# Exploring substitutions in a minibinder against YciU

The target is YciU from Salmonella arizonae, a putative double-stranded DNA mimic protein. Its binding site is largely helical, with exposed hydrophobic side chains among many acidic ones.

Target sequence: MEMDLNNRLTEDETLEQAYDIFLELAADNLDPADIILFNLQFEERGGAELFDPSEEWQEHVDFDLNPDFFAEVVIGLADTEDGEINNIFARVLLCREKNHKLCHILWRE

Starting binder, 69 residues: SSNFPPLTPELKAMWIELLPIGRDVLREHGRGNPAVRERVRQLLTEAVEAASKEAMARVRRELLEILNQ

The predicted pose of the binder on its target:
Amino acid sequence: MEMDLNNRLTEDETLEQAYDIFLELAADNLDPADIILFNLQFEERGGAELFDPSEEWQEHVDFDLNPDFFAEVVIGLADTEDGEINNIFARVLLCREKNHKLCHILWRE
Amino acid sequence: SSNFPPLTPELKAMWIELLPIGRDVLREHGRGNPAVRERVRQLLTEAVEAASKEAMARVRRELLEILNQ
Repeated sequence: MEMDLNNRLTEDETLEQAYDIFLELAADNLDPADIILFNLQFEERGGAELFDPSEEWQEHVDFDLNPDFFAEVVIGLADTEDGEINNIFARVLLCREKNHKLCHILWRE
Repeated sequence: SSNFPPLTPELKAMWIELLPIGRDVLREHGRGNPAVRERVRQLLTEAVEAASKEAMARVRRELLEILNQ
């Protein structure tokens, strides 16, 4: 299957979509205090980082994880010293075609 | 465990809607402004602690007022 690359989310759009999905689902999966802290820090520090999908996702989906069409977004609290996301709340697998939905999400623990 | 009461589905939906408004306040007014950041924290905390439609509506209104100042 080949997607039209012109119909693909940009990196910023993918991050924004992952952020929105994370916040909608977070109330069932995380303590409200963590959600509030994330919301407070995100504009200043970030807290969502985009990657090509790792191969471990293949345990959770039955299609090929071509990075042209899929992305993994790691969401959590960014460290003030190195900017790395060291406290991971969720890993979100998205299809990058516009109007696409969450493929899968893995919550902390 | 959480210090907040469980939210009903309706209240959860209302609280989730507050989160992007809070983000917009922080984006527009929060950089270099610890008072705005603390106010957003207080408002979001109050909404989930009170766990009532009235608190959610008040917090939504207050966040929008800050956003639009």

Target residues L23, A27, P32, I35, I36 and L40 offer nonpolar surface, while E16, D20, E24, D28, E43 and E44 supply negative charge. All structures and binding effects described here are computed, not measured in a laboratory.

Each candidate makes substitutions in the reference, the best binder so far, and is compared with it.

## K12Q, P20F and R41K

In the binder's first helix, K12 touches target A27 and forms a salt bridge with D28, while P20 has no stable partner. In its second helix, R41 rests against target L40.

Together, the substitutions are predicted to strengthen binding greatly, and this candidate becomes the reference. Q12 keeps target A27 and hydrogen bonds to D28, K41 keeps target L40, and F20 lies across target D20, L23 and E24. The added aromatic surface and the removal of a helical proline are plausible reasons, but no single substitution can be credited.

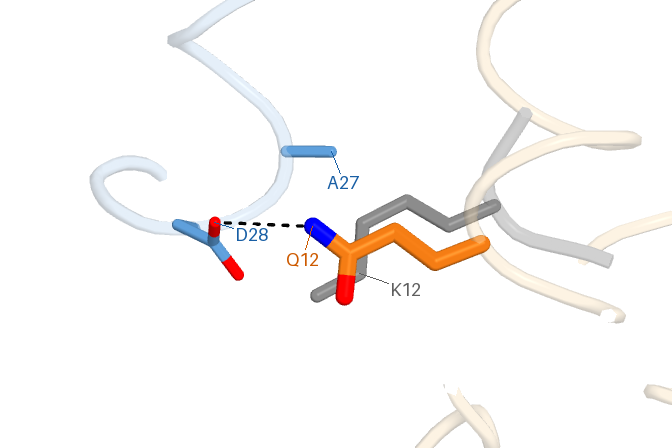
K12Q beside target A27 and D28, with the old side chain gray, the new one orange and target residues blue. Each close-up shows one of several predicted models, with close polar atoms joined by dashes; the text counts only contacts that most of the models share.

## A57E

A57, in the binder's third helix, makes no lasting contact with the target.

Glutamate is predicted to strengthen binding slightly and is carried forward. It has no stable target partner either, so contacts do not explain the gain.

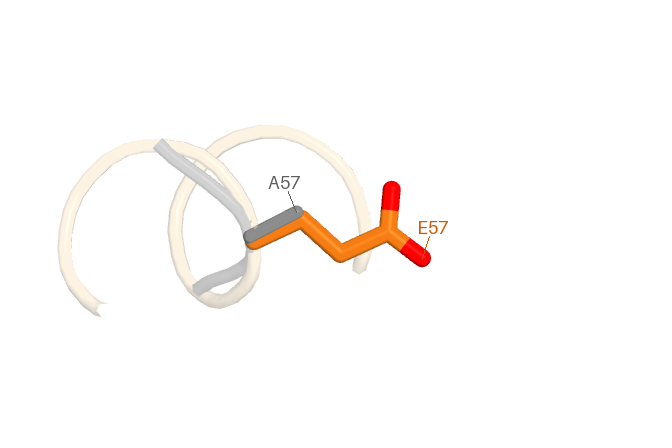
A57E, with no target residue near enough to draw.

## F4P

F4, in the binder's opening loop, leans on target P32 and A33.

Predicted binding is essentially unchanged, and the reference stays. P4 gives up those contacts, while binder S1 gains a backbone hydrogen bond to target D31. Either the ring contributes little or the new bond compensates.

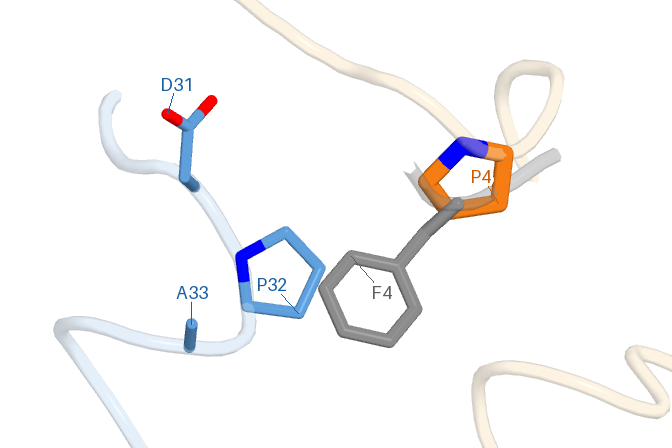
F4P with target D31, P32 and A33.

## I16K

I16, in the binder's first helix, sits against target E24 and A27.

This substitution is predicted to weaken binding and is dropped. K16 keeps both neighbors and even adds a salt bridge with target D28. That pairing may not repay the cost of partly burying a charge where a hydrophobic side chain fits.

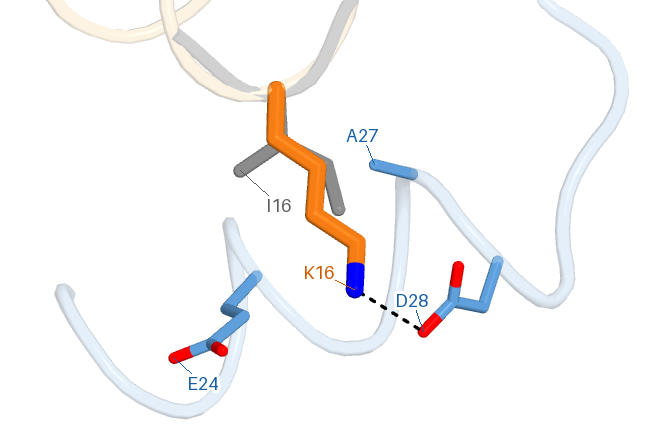
I16K with target E24, A27 and D28.

## K41T

Binder K41 reaches from the second helix to target L40.

Threonine is predicted to weaken binding sharply, so lysine stays. T41 only grazes target I36 and L40. Both lysine and arginine reach L40, suggesting that this position needs a long side chain whose hydrocarbon portion can cover the leucine.

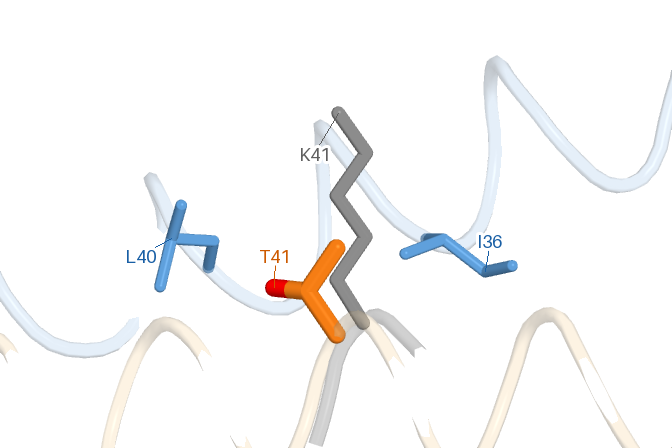
K41T with target I36 and L40.

## I16F

Here an aromatic ring replaces binder I16, which contacts target E24 and A27.

The change is predicted to weaken binding greatly and is discarded. F16 retains only target E24. Binder W15 shifts from target I36 to A27 and I35, and binder L19 loses its backbone hydrogen bond to target N39. The ring is probably too bulky to fit without disturbing its neighbors.

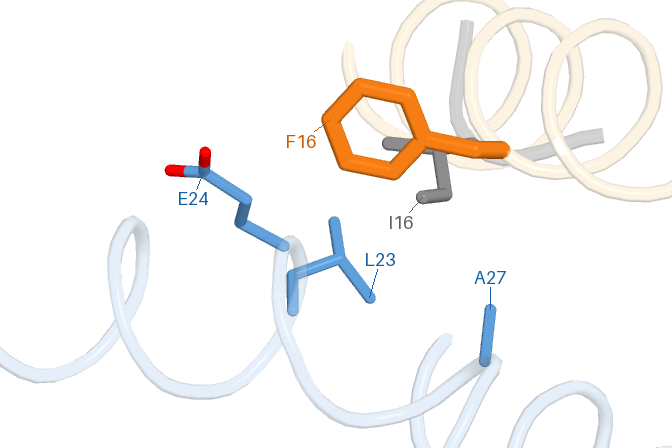
I16F with target L23, E24 and A27.

## Q12Y

Binder Q12 touches target A27 and hydrogen bonds to D28.

The reference keeps glutamine, as tyrosine is predicted to weaken binding. Y12 lies against target A27 and D28 and hydrogen bonds to the backbone of E24. However, the bond to D28 disappears, as do contacts from binder F4, I16 and L26 to target A33, A27 and N39, respectively. Accommodating the ring may loosen the wider interface.

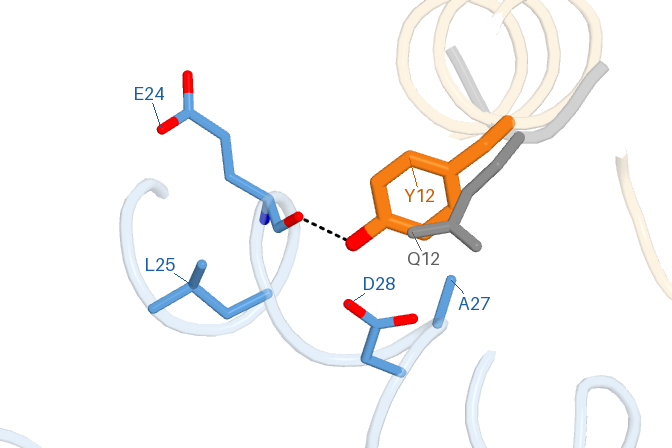
Q12Y with target E24, L25, A27 and D28.

## L19P

L19, midway along the binder's first helix, nestles against target L23 and I35 and makes a backbone hydrogen bond to N39.

Proline is predicted to weaken binding severely and is not kept. This candidate cannot be placed reliably on the target, so its contacts are uncertain. Proline lacks the amide hydrogen that helical bonding uses, and likely distorts the helix while also removing hydrophobic surface.

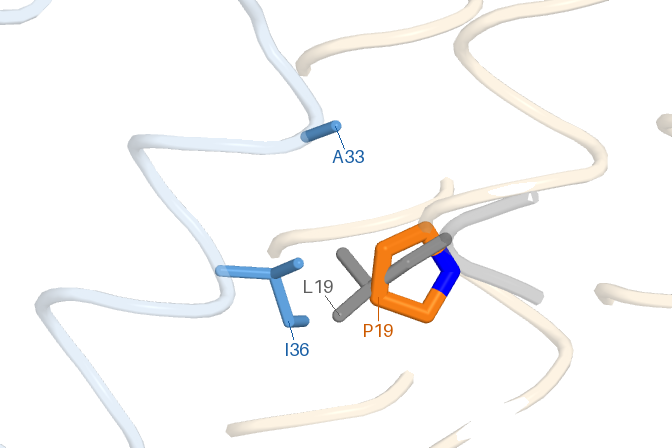
L19P, with the old binder overlaid on the new pose, near target A33 and I36.

## L19M, L26I and R31H

Binder L19 contacts target L23, I35 and N39, and binder L26, further along the helix, meets target N39 and L40. In the following loop, R31 forms a salt bridge with target E43.

The combination is predicted to weaken binding greatly, leaving the reference in place. M19 preserves leucine's contacts, I26 adds target E43, and H31 touches E43 without a salt bridge. Binder R37 also stops resting against target E44. Mostly neutral histidine may suit this acidic patch poorly, though the three effects cannot be separated.

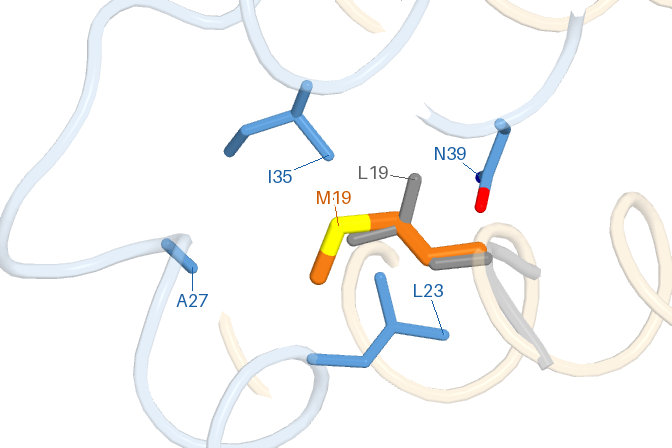
L19M with target L23, A27, I35 and N39.

## Q12R

Arginine now replaces binder Q12, the neighbor of target A27 and hydrogen bond partner of D28.

This is predicted to strengthen binding slightly, making it the new reference. R12 leaves target A27 but lies along D28 and forms a salt bridge with it. Charge pairing probably offers a small advantage over the neutral hydrogen bond.

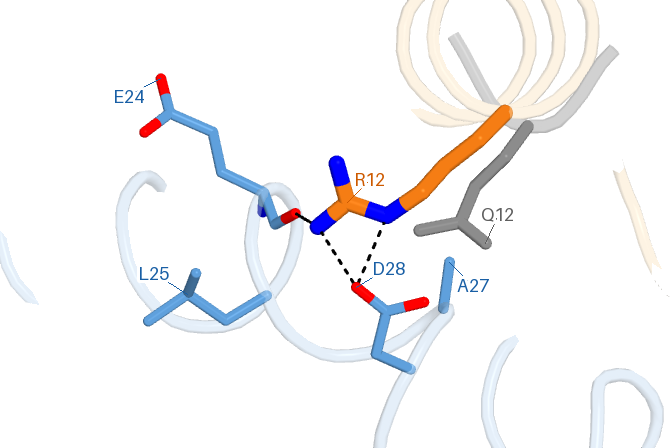
Q12R with target E24, L25, A27 and D28.

## L26V

Binder L26, late in the first helix, covers target N39 and L40.

Shortening it to valine is predicted to weaken binding, so leucine remains. V26 touches target L40, F42 and E43 but loses N39, while binder R23 and R27 shift toward target F42. Leucine's reach and greater helix preference may seat this segment better.

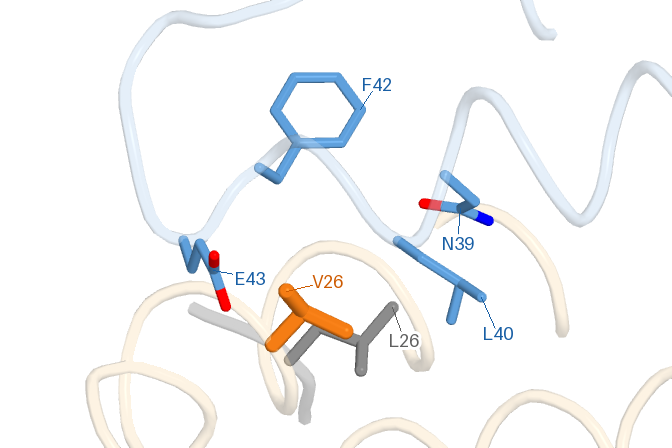
L26V with target N39, L40, F42 and E43.

## L44M

L44, in the binder's second helix, meets target I36.

Methionine is predicted to leave binding about the same and is not adopted. M44 still touches target I36, suggesting that either hydrophobic side chain can fill the role.

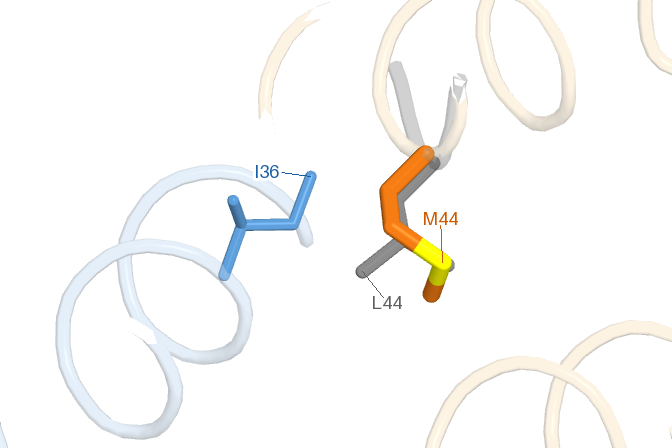
L44M with target I36.

## F4W

In the current reference, binder F4 touches only target P32.

No appreciable change in binding is predicted, and phenylalanine stays. W4 spans target D31 and P32, while binder F20 loses target E24 and binder G32 loses its backbone hydrogen bond to target E44. Alongside the proline result, this points to a tolerant loop position.

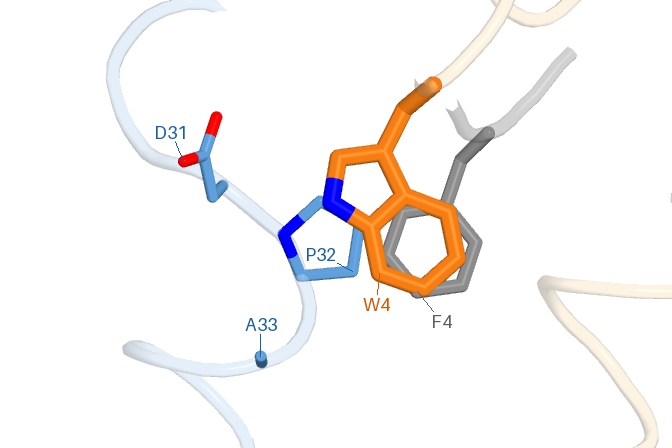
F4W with target D31, P32 and A33.

## E28R

E28, near the end of the binder's first helix, has no persistent target partner.

Reversing its charge is predicted to make little difference to binding, so the reference holds. R28 also fails to engage the target. Positive charge apparently needs a well-placed partner, even against such an acidic protein.

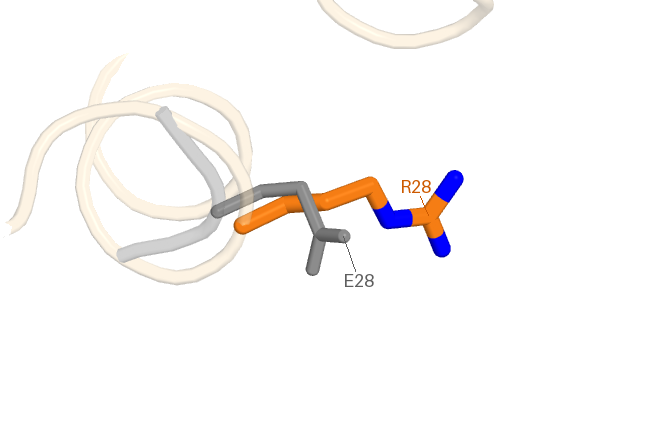
E28R, with no target residue near enough to draw.

## R12K, F20M and R23N

Along the binder's first helix, R12 pairs with target D28, and F20 covers target D20, L23 and E24. Binder R23 forms salt bridges with target E16 and D20 and leans on Y19.

These substitutions are predicted to weaken binding greatly, and none is kept. K12 preserves its salt bridge, but M20 merely brushes the ring's former partners and N23 retains only target Y19. Binder R27 also loses its salt bridges with target E16 and E43. Lost charge pairing and thinner packing could both contribute, in unknown proportions.

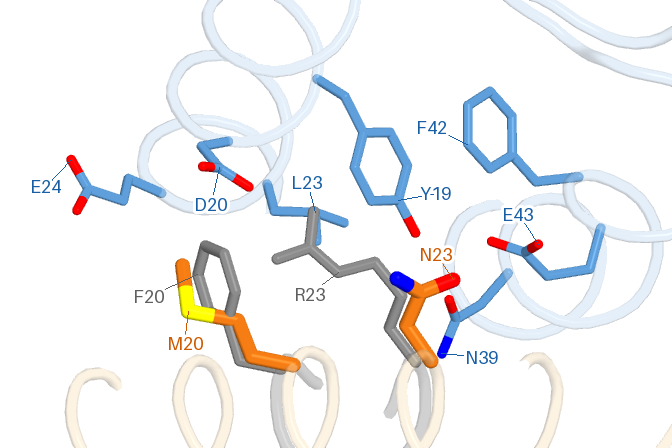
R23N and F20M with target Y19, D20, L23, E24, N39, F42 and E43.

## F20R

This candidate changes only binder F20, which lies over target D20, L23 and E24.

Arginine is predicted to weaken binding and is set aside. R20 forms salt bridges with target D20 and E24 but loses L23, and binder R23 no longer pairs with D20. The arginines may compete for that acid, whereas phenylalanine covers nonpolar surface and leaves the charge available.

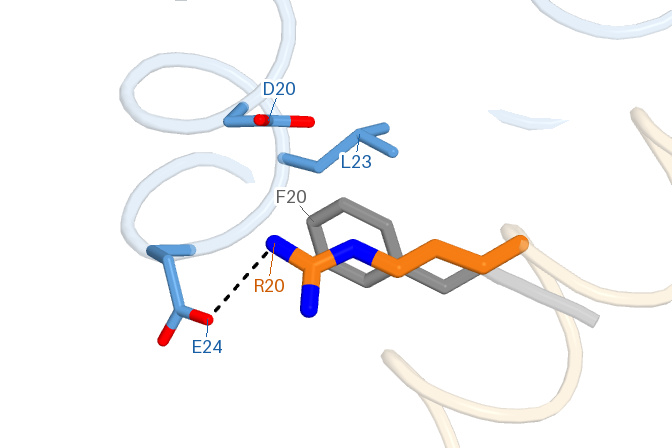
F20R with target D20, L23 and E24.

## The final design

The best design is the Q12R candidate. Relative to the start, it carries K12R, P20F, R41K and A57E, which together are predicted to strengthen binding greatly, and its interface is modelled with confidence.

Final sequence: SSNFPPLTPELRAMWIELLFIGRDVLREHGRGNPAVRERVKQLLTEAVEAASKEAMERVRRELLEILNQ

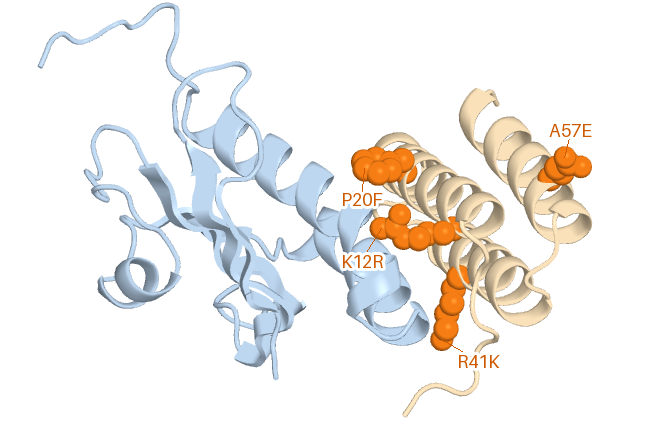
The final complex, with the target pale blue, the binder pale orange and side chains that differ from the start as orange spheres.

## What YciU wants from a binder

The predictions favor a first helix with closely fitted hydrophobic side chains: I16 against target E24, L19 against target I35, aromatic F20 over target L23, and L26 against target N39 and L40. Binder W15 and a leucine or methionine at position 44 cover target I36, while position 41 appears to need a long side chain, such as lysine, to reach target L40.

Around this core, they favor positive charges that directly meet target acids: binder R12 with D28, R23 with E16 and D20, R27 and R31 with E43, and R37 with E44. Of these, only position 12 is tested alone. Binder positions 4 and 28 tolerate the substitutions tried, and glutamate at 57 brings a slight, unexplained predicted gain.

The predictions argue against proline at binder position 19, aromatic rings at 12 or 16, shorter side chains at 26 or 41, and trading the hydrophobic residues at 16 or 20 for positive ones, even when a new salt bridge results.